# Mutating a minibinder against dynein light chain

The target is dynein light chain: MSNKSYEVKNATMSDEMQRDALQSSMSDRKAVIKNADMSEEMQQDSVECATQALEKYNIEKDIAAYIKKEFDKKYNPTWHCIVGRNFGSYVTHETKHFIYFYLGQVAILLFKSG

The starting binder is: QELYYIYAIAEVTVNGDIYKVSVYGTSEDGTIEFEAVEEDGDLYLDIYIGSTKVRLLLADLLDQ

Structure prediction before any mutation:
């Protein structure tokens, strides 16, 4: 079984900085869907999955990994998940399925490529 | 079939302020690229994950 982890250059963020930012924005979860191109069932699953991830993890990479892996399992590969604070709305969409939403002050973009 | 797990942080400096975007996902070739693009007075961050392009309005990132 071979998994590769890959970290791209042009990045200077530490896990500590990620963790601090996410914790400071964490509040009681209130889901606000900003934009979506997926079924209502998938949208509900996205929000529920993100809620579970935020209850378990404090760092953006762990939260994103949890959501991506659950969606790969339930809806087939390949999903990508971007988790962060203060990233803006989507302007263009080149994906098959996607959802962009806030859960509290955490921004989540989940989409399927290919 | 081969999947590469990616984790990347883009750091963008605007007027001396530093902003960060983190991405976790997969790609067929393990690539991720970031590009800052200014159009009509708006600043965008283009994210290329393998064959997929995602565009974020960076100005909204800075306002939060």
């Amino acid at each position: 079984m071979s998994n590769k982890s890959y970290e791209v250059k042009n990045a200077t963020m530490s896990d500590e900085m990620q963790r601090d930012a996410l914790q400071s924005s964490m509040s009681d979860r209130k889901a606000v869907i900003k934009n979506a191109d997926m079924s209502e069932e998938m949208q509900q699953d996205s929000v529920e999955c993100a809620t579970q991830a935020l209850e378990k993890y404090n760092i953006e990479k762990d939260i994103a990994a949890y959501i991506k892996k659950e969606f790969d399992k339930k809806y087939n590969p390949t999903w990508h998940c971007i988790v962060g604070r203060n990233f803006g709305s989507y302007v263009t969409h080149e994906t098959k399925h996607f959802i962009y939403f806030y859960l509290g002050q955490v921004a989540i973009l989940l989409f399927k490529s290919g | 079939q081969e999947l590469y797990y990616i984790y990347a942080i883009a750091e963008v400096t605007v007027n001396g302020d530093i902003y960060k975007v983190s991405v976790y996902g997969t790609s067929e070739d393990g690539t991720i690229e970031f590009e800052a693009v200014e159009e009509d007075g708006d600043l965008y961050l283009d994210i290329y994950i393998g064959s997929t392009k995602v565009r974020l309005l960076l100005a909204d990132l800075l306002d939060q």

All structures and binding effects described here are model predictions, and experiments might show something different.

## L56→A and L57→R

Replacing two leucines in binder strand 5 with alanine and arginine is expected to reduce affinity. Both mutations remove hydrophobic surface, but neither the starting design nor this mutant can be placed reliably on the target, so contacts offer no explanation. The starting design remains the parent.

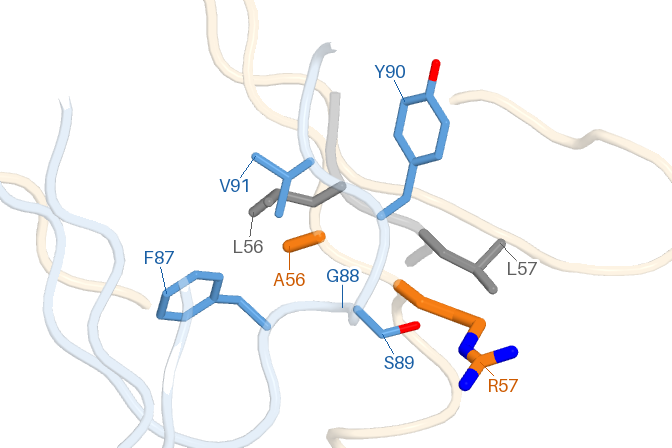
L56→A and L57→R near target F87 to V91, with old side chains gray, new ones orange and target residues blue. Here and below, any dashes link polar atoms that lie close in one sampled model; the text goes by what most predictions agree on, which may be fewer bonds.

## Y7→L, I9→E and Y24→M

Together, Y7→L and I9→E in strand 1 and Y24→M in strand 2 are expected to enhance affinity greatly. A defined complex emerges: binder L7 rests against target K61, and binder E9 and M24 form backbone hydrogen bonds with target A11 and C81, respectively.

M24 also lies against A64, A65 and K68 of a target helix. Flexible, nonpolar methionine plausibly fits beside these alanines better than tyrosine does, although its contribution is not isolated. This mutant becomes the parent.

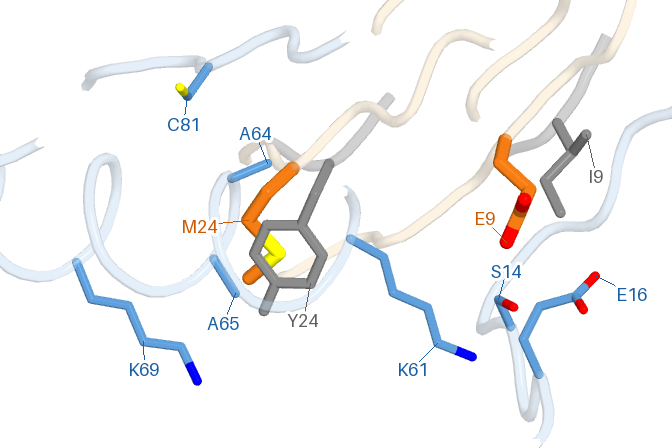
Y24→M and I9→E, with target residues including K61, A64, A65 and C81.

## T13→R and K20→R

Arginines at positions 13 and 20 are expected to enhance affinity. In strand 1, the backbone hydrogen bond from residue 13 shifts from target Y6 to E7. In strand 2, R20 grazes target E60 and V83 to R85, as lysine does, and also reaches M17. Binder Y19 loses contact with target F87. The altered strand pairing may help, and both arginines are carried forward.

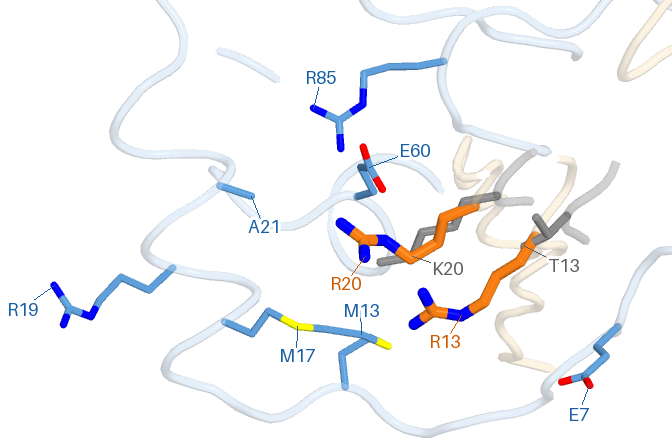
T13→R and K20→R, with target residues including E7, M17, E60 and R85.

## M24→Y and L56→I

A large reduction in affinity is expected from M24→Y with L56→I. In the parent, M24 meets the target helix and L56 touches target F87 and S89; the mutant has no dependable binding mode. This fits a preference for methionine over tyrosine, but branching near the backbone at position 56 could also contribute.

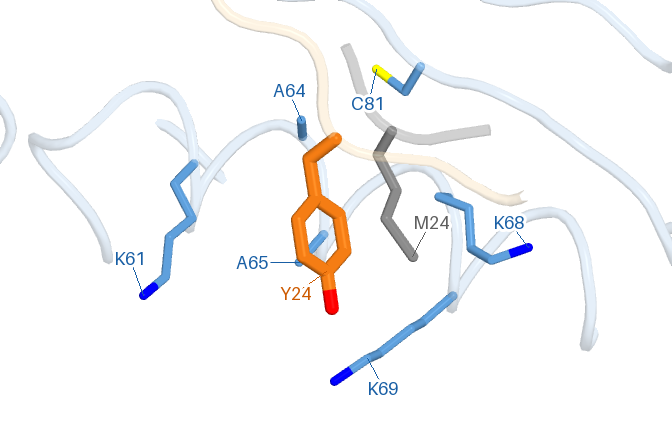
M24→Y beside target A64, A65, K68 and C81.

## R13→T, K53→V and L57→F

Combining R13→T, K53→V and L57→F is expected to reduce affinity. Binder T13 keeps the backbone bond to target E7, F57 bonds with target S89 as well as G88, and binder L61 gains contact with target Y6. However, V53 loses the packing and hydrogen bond that lysine makes with target T92, which may outweigh these gains.

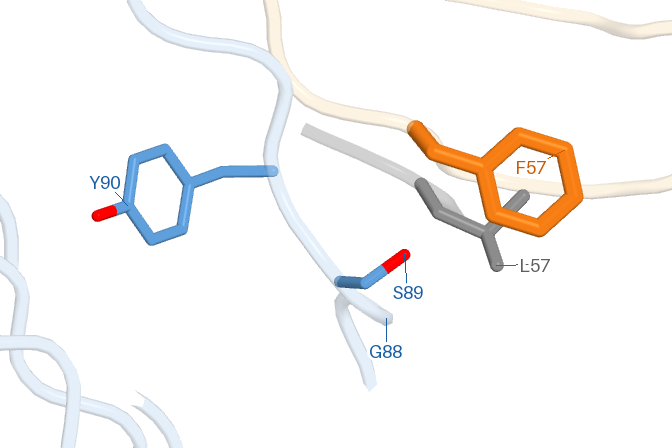
L57→F beside target G88, S89 and Y90.

## A36→Q and L57→A

Affinity is expected to fall with A36→Q and L57→A. Binder A57 retains its backbone bond to target G88 but loses the packing there. In strand 3, Q36 gives up alanine's contact with target Y6, and binder residues 11 to 13 lose their contacts with target E7 to K9. The larger, polar glutamine may unsettle this end of the interface.

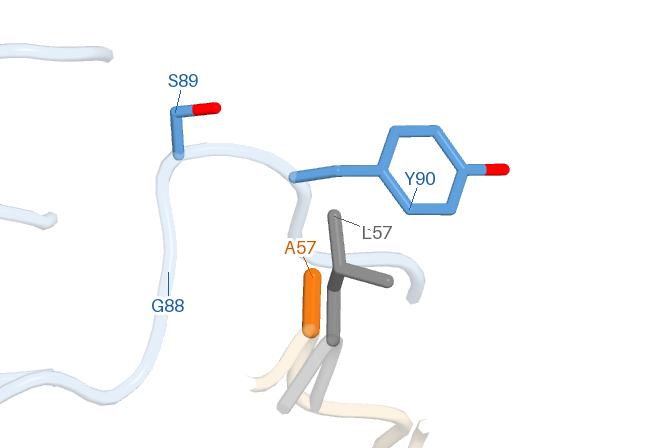
L57→A beside target G88, S89 and Y90.

## T26→D and Y44→F

The pair T26→D and Y44→F is expected to reduce affinity sharply. Binder T26 hydrogen-bonds with target K68 and H80 and touches T78, whereas aspartate makes only a salt bridge to K68. Binder T52 also loses target S113, and new bonds from binder L7 to target M13 and binder D29 to target H80 apparently fail to compensate. Position 44 has no lasting target contact in either form.

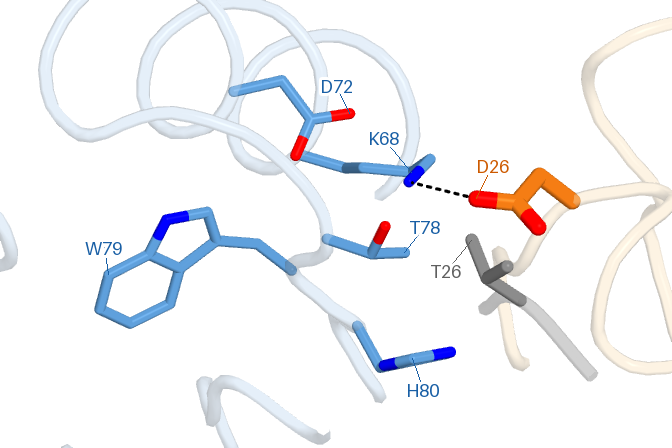
T26→D among target K68, D72, T78, W79 and H80.

## E9→Q, A10→G and M24→Q

With E9→Q, A10→G and M24→Q, expected affinity drops steeply, and the binder's placement becomes uncertain. Neutralizing binder E9 should ease repulsion from nearby target E60, but any benefit is hidden. Glycine may loosen strand 1, where A10 brushes target K9 and N10, while Q24 would bring a polar amide against the target's helical alanines.

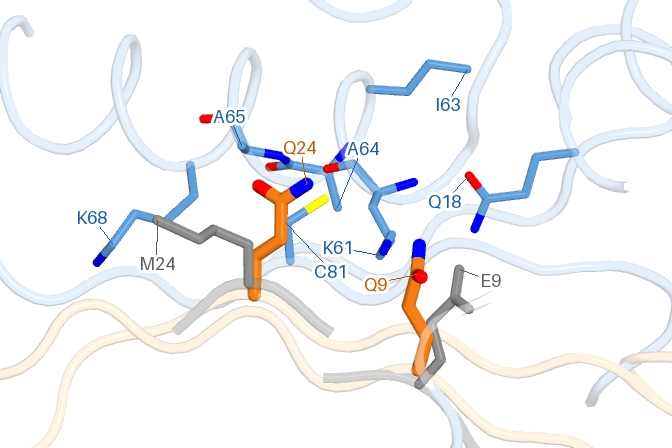
E9→Q and M24→Q overlaid on the parent's pose, near target K61, A64, A65 and K68.

## V14→I, V37→T and L58→Y

V14→I, V37→T and L58→Y are expected to leave affinity about the same. Binder Y58 settles against target N86 and F87, which leucine only skims, but binder V21 loses its own contact with F87, so the effects may cancel. I14 lightly touches target S5 and Y6, and position 37 still has no steady partner. The parent is retained.

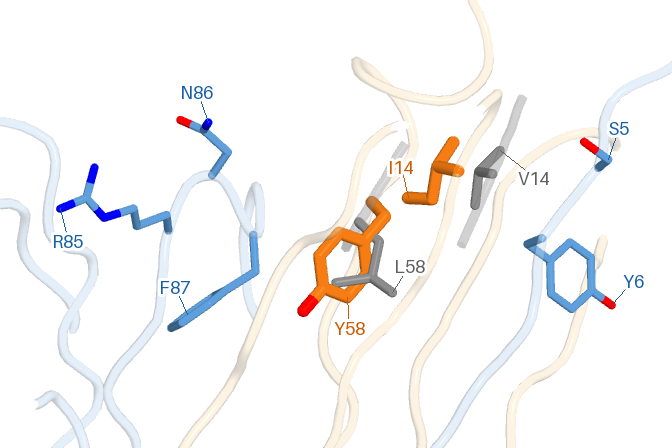
L58→Y and V14→I, with target S5, Y6, R85, N86 and F87.

## L7→Y, T26→D and L57→F

Little change in affinity is expected from L7→Y, T26→D and L57→F. Binder Y7 keeps target K61 and adds a backbone bond to M13, while F57 preserves the contacts with target G88. Binder A8 and N15 gain contacts with target T12 and S5, but binder S22 loses K61.

D26 again forms a salt bridge with target K68, now close to the like charge of D72, yet this time keeps T78 and H80. Aspartate thus seems tolerable in some settings. The parent stays.

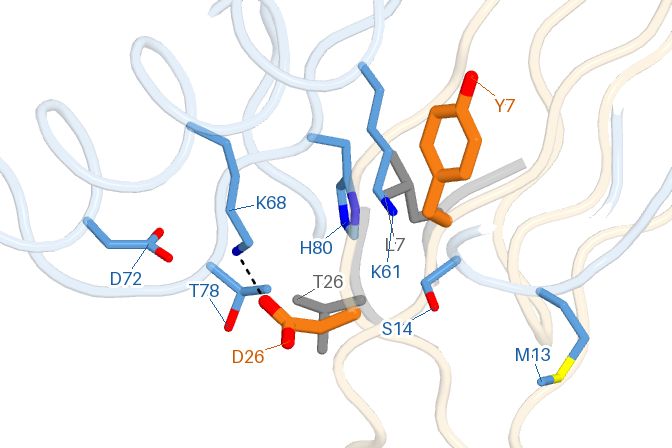
T26→D and L7→Y, with target residues including M13, K61, K68, D72 and H80.

## M24→E, T26→S and L57→F

Introducing M24→E, T26→S and L57→F is expected to reduce affinity greatly, and no reliable complex emerges. Glutamate would put a charge against target A64 and A65, where shedding water is probably costly. Serine also lacks the methyl group that may help binder T26 fit against target T78.

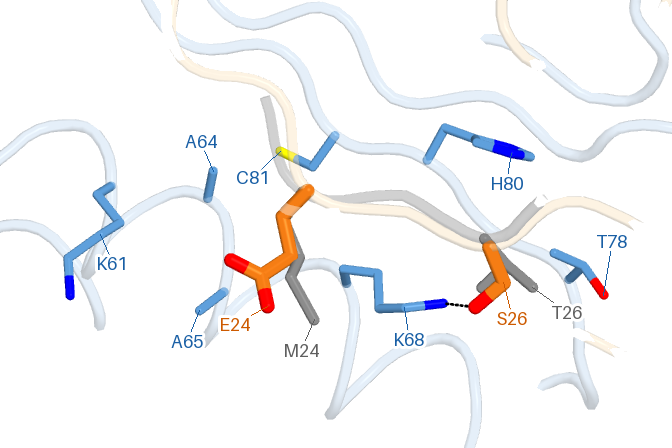
M24→E and T26→S near target A64, A65, K68, T78 and H80.

## E11→K, L43→A and V54→M

E11→K, L43→A and V54→M bring a large expected reduction in affinity and leave the binding mode unresolved. In the parent, E11 pairs with the backbone of target K9, L43 contacts target Y6, and V54 contacts target F111. A positive charge near K9, less cover for Y6 or crowding at F111 could each be responsible.

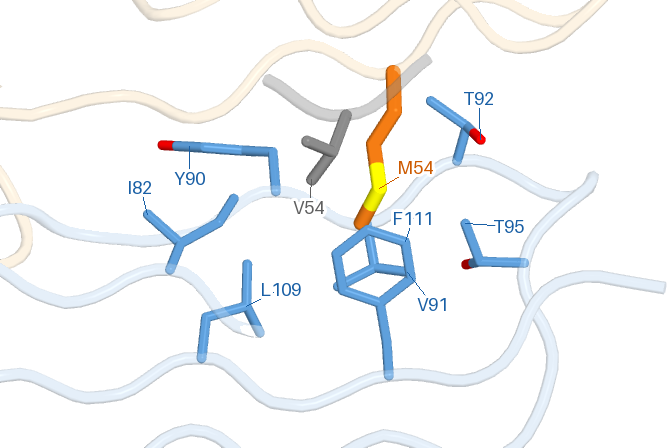
V54→M overlaid on the parent's pose, near target I82, Y90, L109 and F111.

## G25→L and R55→V

The mutant carrying G25→L and R55→V is expected to have far lower affinity and cannot be positioned with confidence. Binder G25 lightly contacts target K68, W79 and H80, where leucine may not fit. R55 pairs with the backbone of target Y90 and lies against that residue, a contact the shorter valine may struggle to reproduce.

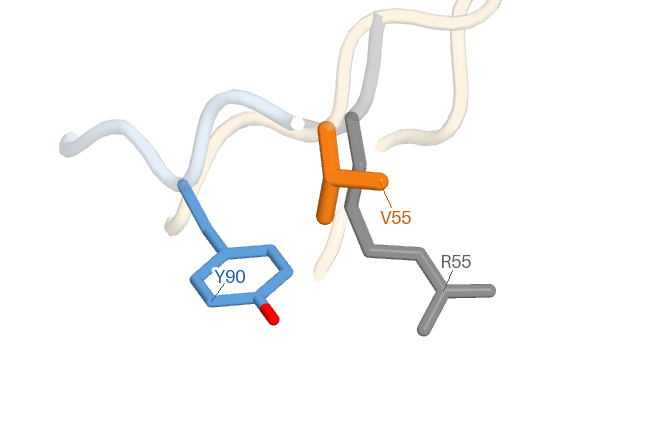
R55→V beside target Y90.

## R20→G and A36→R

R20→G with A36→R is expected to reduce affinity substantially. Binder G20 keeps most of arginine's glancing contacts, though it may make strand 2 more flexible. R36 loses target Y6, and binder residues 11 to 13 again let go of target E7 to K9. The same pattern with glutamine and arginine suggests that position 36 needs a small residue.

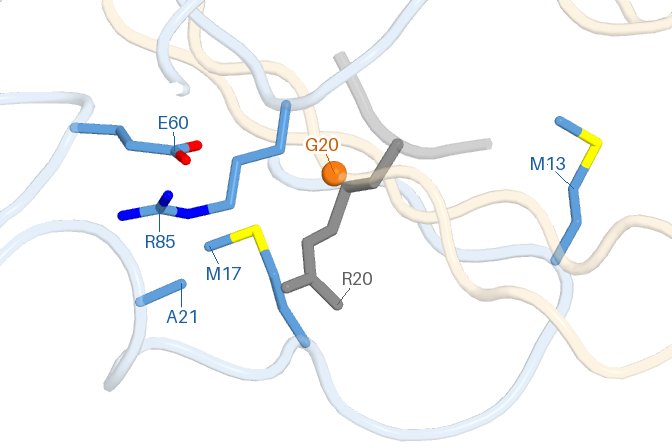
R20→G near target M13, M17, A21, E60 and R85.

## R13→T, M24→F and G25→A

Lower affinity is expected from R13→T, M24→F and G25→A. Binder T13 still bonds with target E7, F24 keeps methionine's partners and adds target K69, and A25 presses against target H80. Binder R20 even gains a backbone bond to target R85. These contacts do not explain the decline, but the modelled complex does accommodate another nonpolar residue at position 24.

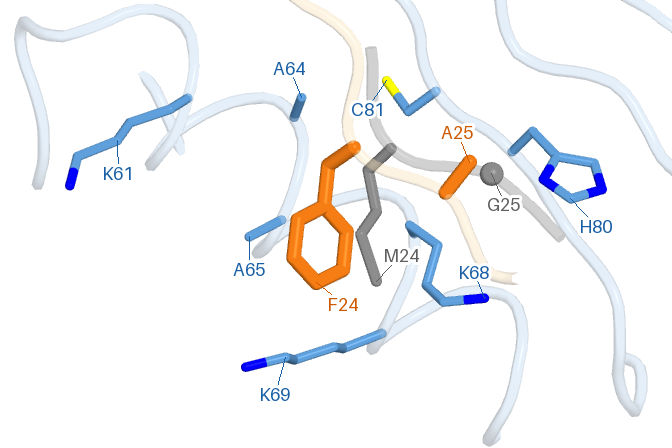
M24→F and G25→A near target A64, A65, K68, K69 and H80.

## V12→A and V21→S

Making both V12→A and V21→S is expected to reduce affinity severely, leaving no well-defined complex. The parent's V12 and V21 sit against target V8 and F87, respectively. Valine both favors strands and supplies hydrophobic surface, so the smaller replacements may weaken the fold as well as the interface.

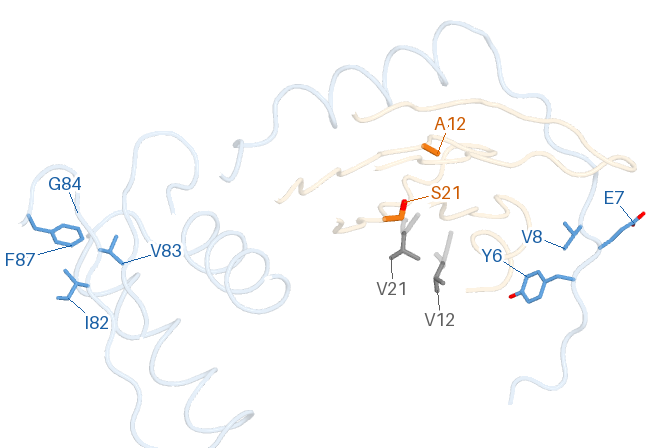
V12→A and V21→S, with target residues including V8, I82 and F87.

## I6→V and L57→F

I6→V and L57→F are expected to enhance affinity, and both are kept. The contacts give no clear reason: position 6 in strand 1 has no persistent target partner before or after, and F57 retains leucine's backbone bond and packing with target G88. Since L57→F also appears in neutral and unfavorable mutants, it cannot be credited alone.

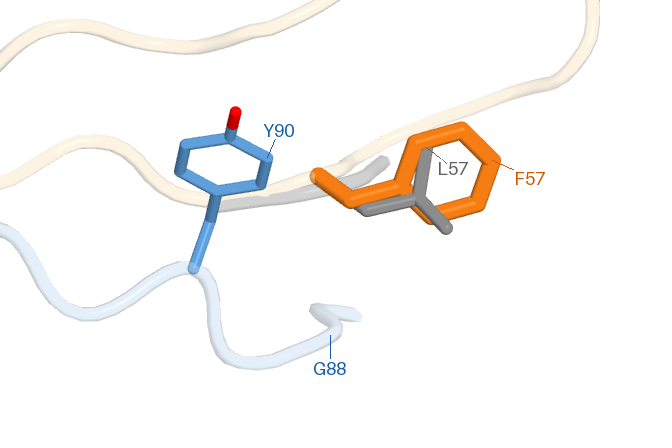
L57→F beside target G88 and Y90.

## The resulting design and the target's preferences

The best design carries I6→V, Y7→L, I9→E, T13→R, K20→R, Y24→M and L57→F. Its interface is confidently modelled, and its expected affinity is far above that of the starting binder.

Its sequence is: QELYYVLAEAEVRVNGDIYRVSVMGTSEDGTIEFEAVEEDGDLYLDIYIGSTKVRLFLADLLDQ

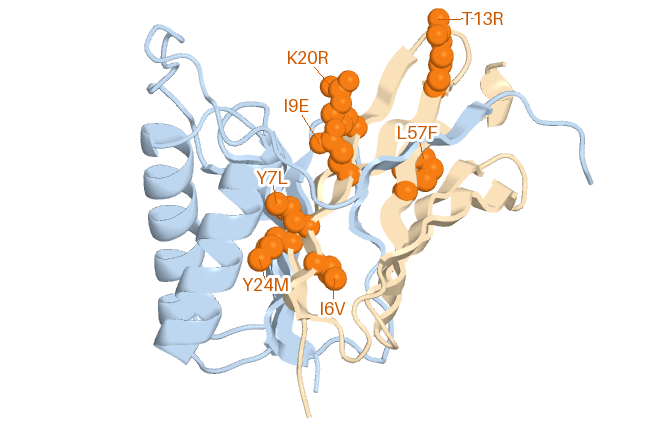
The whole final complex, with the target pale blue, the binder pale orange and side chains that differ from the start as orange spheres.

The predictions favor a binder that pairs backbones with the target. Binder residues 7, 9, 11 and 13 follow target M13 back to E7, binder S22 and M24 bond with target V83 and C81, and binder F57 bonds with target G88.

Among binder side chains, they favor flexible, nonpolar methionine at 24 against the target helix, and threonine at 26 beside target K68, T78 and H80. Hydrophobic residues cover much of the rest: V12 meets target V8, L43 meets Y6, V54 meets F111, and V21, L56 and L58 gather around F87. Small residues appear to suit positions 25 and 36.

The predictions disfavor tyrosine, glutamine or glutamate at 24, bulk at 25 or 36, new glycines in the interface strands, and trimming of the hydrophobic contacts. Because every mutant combines mutations, each of these preferences remains an inference.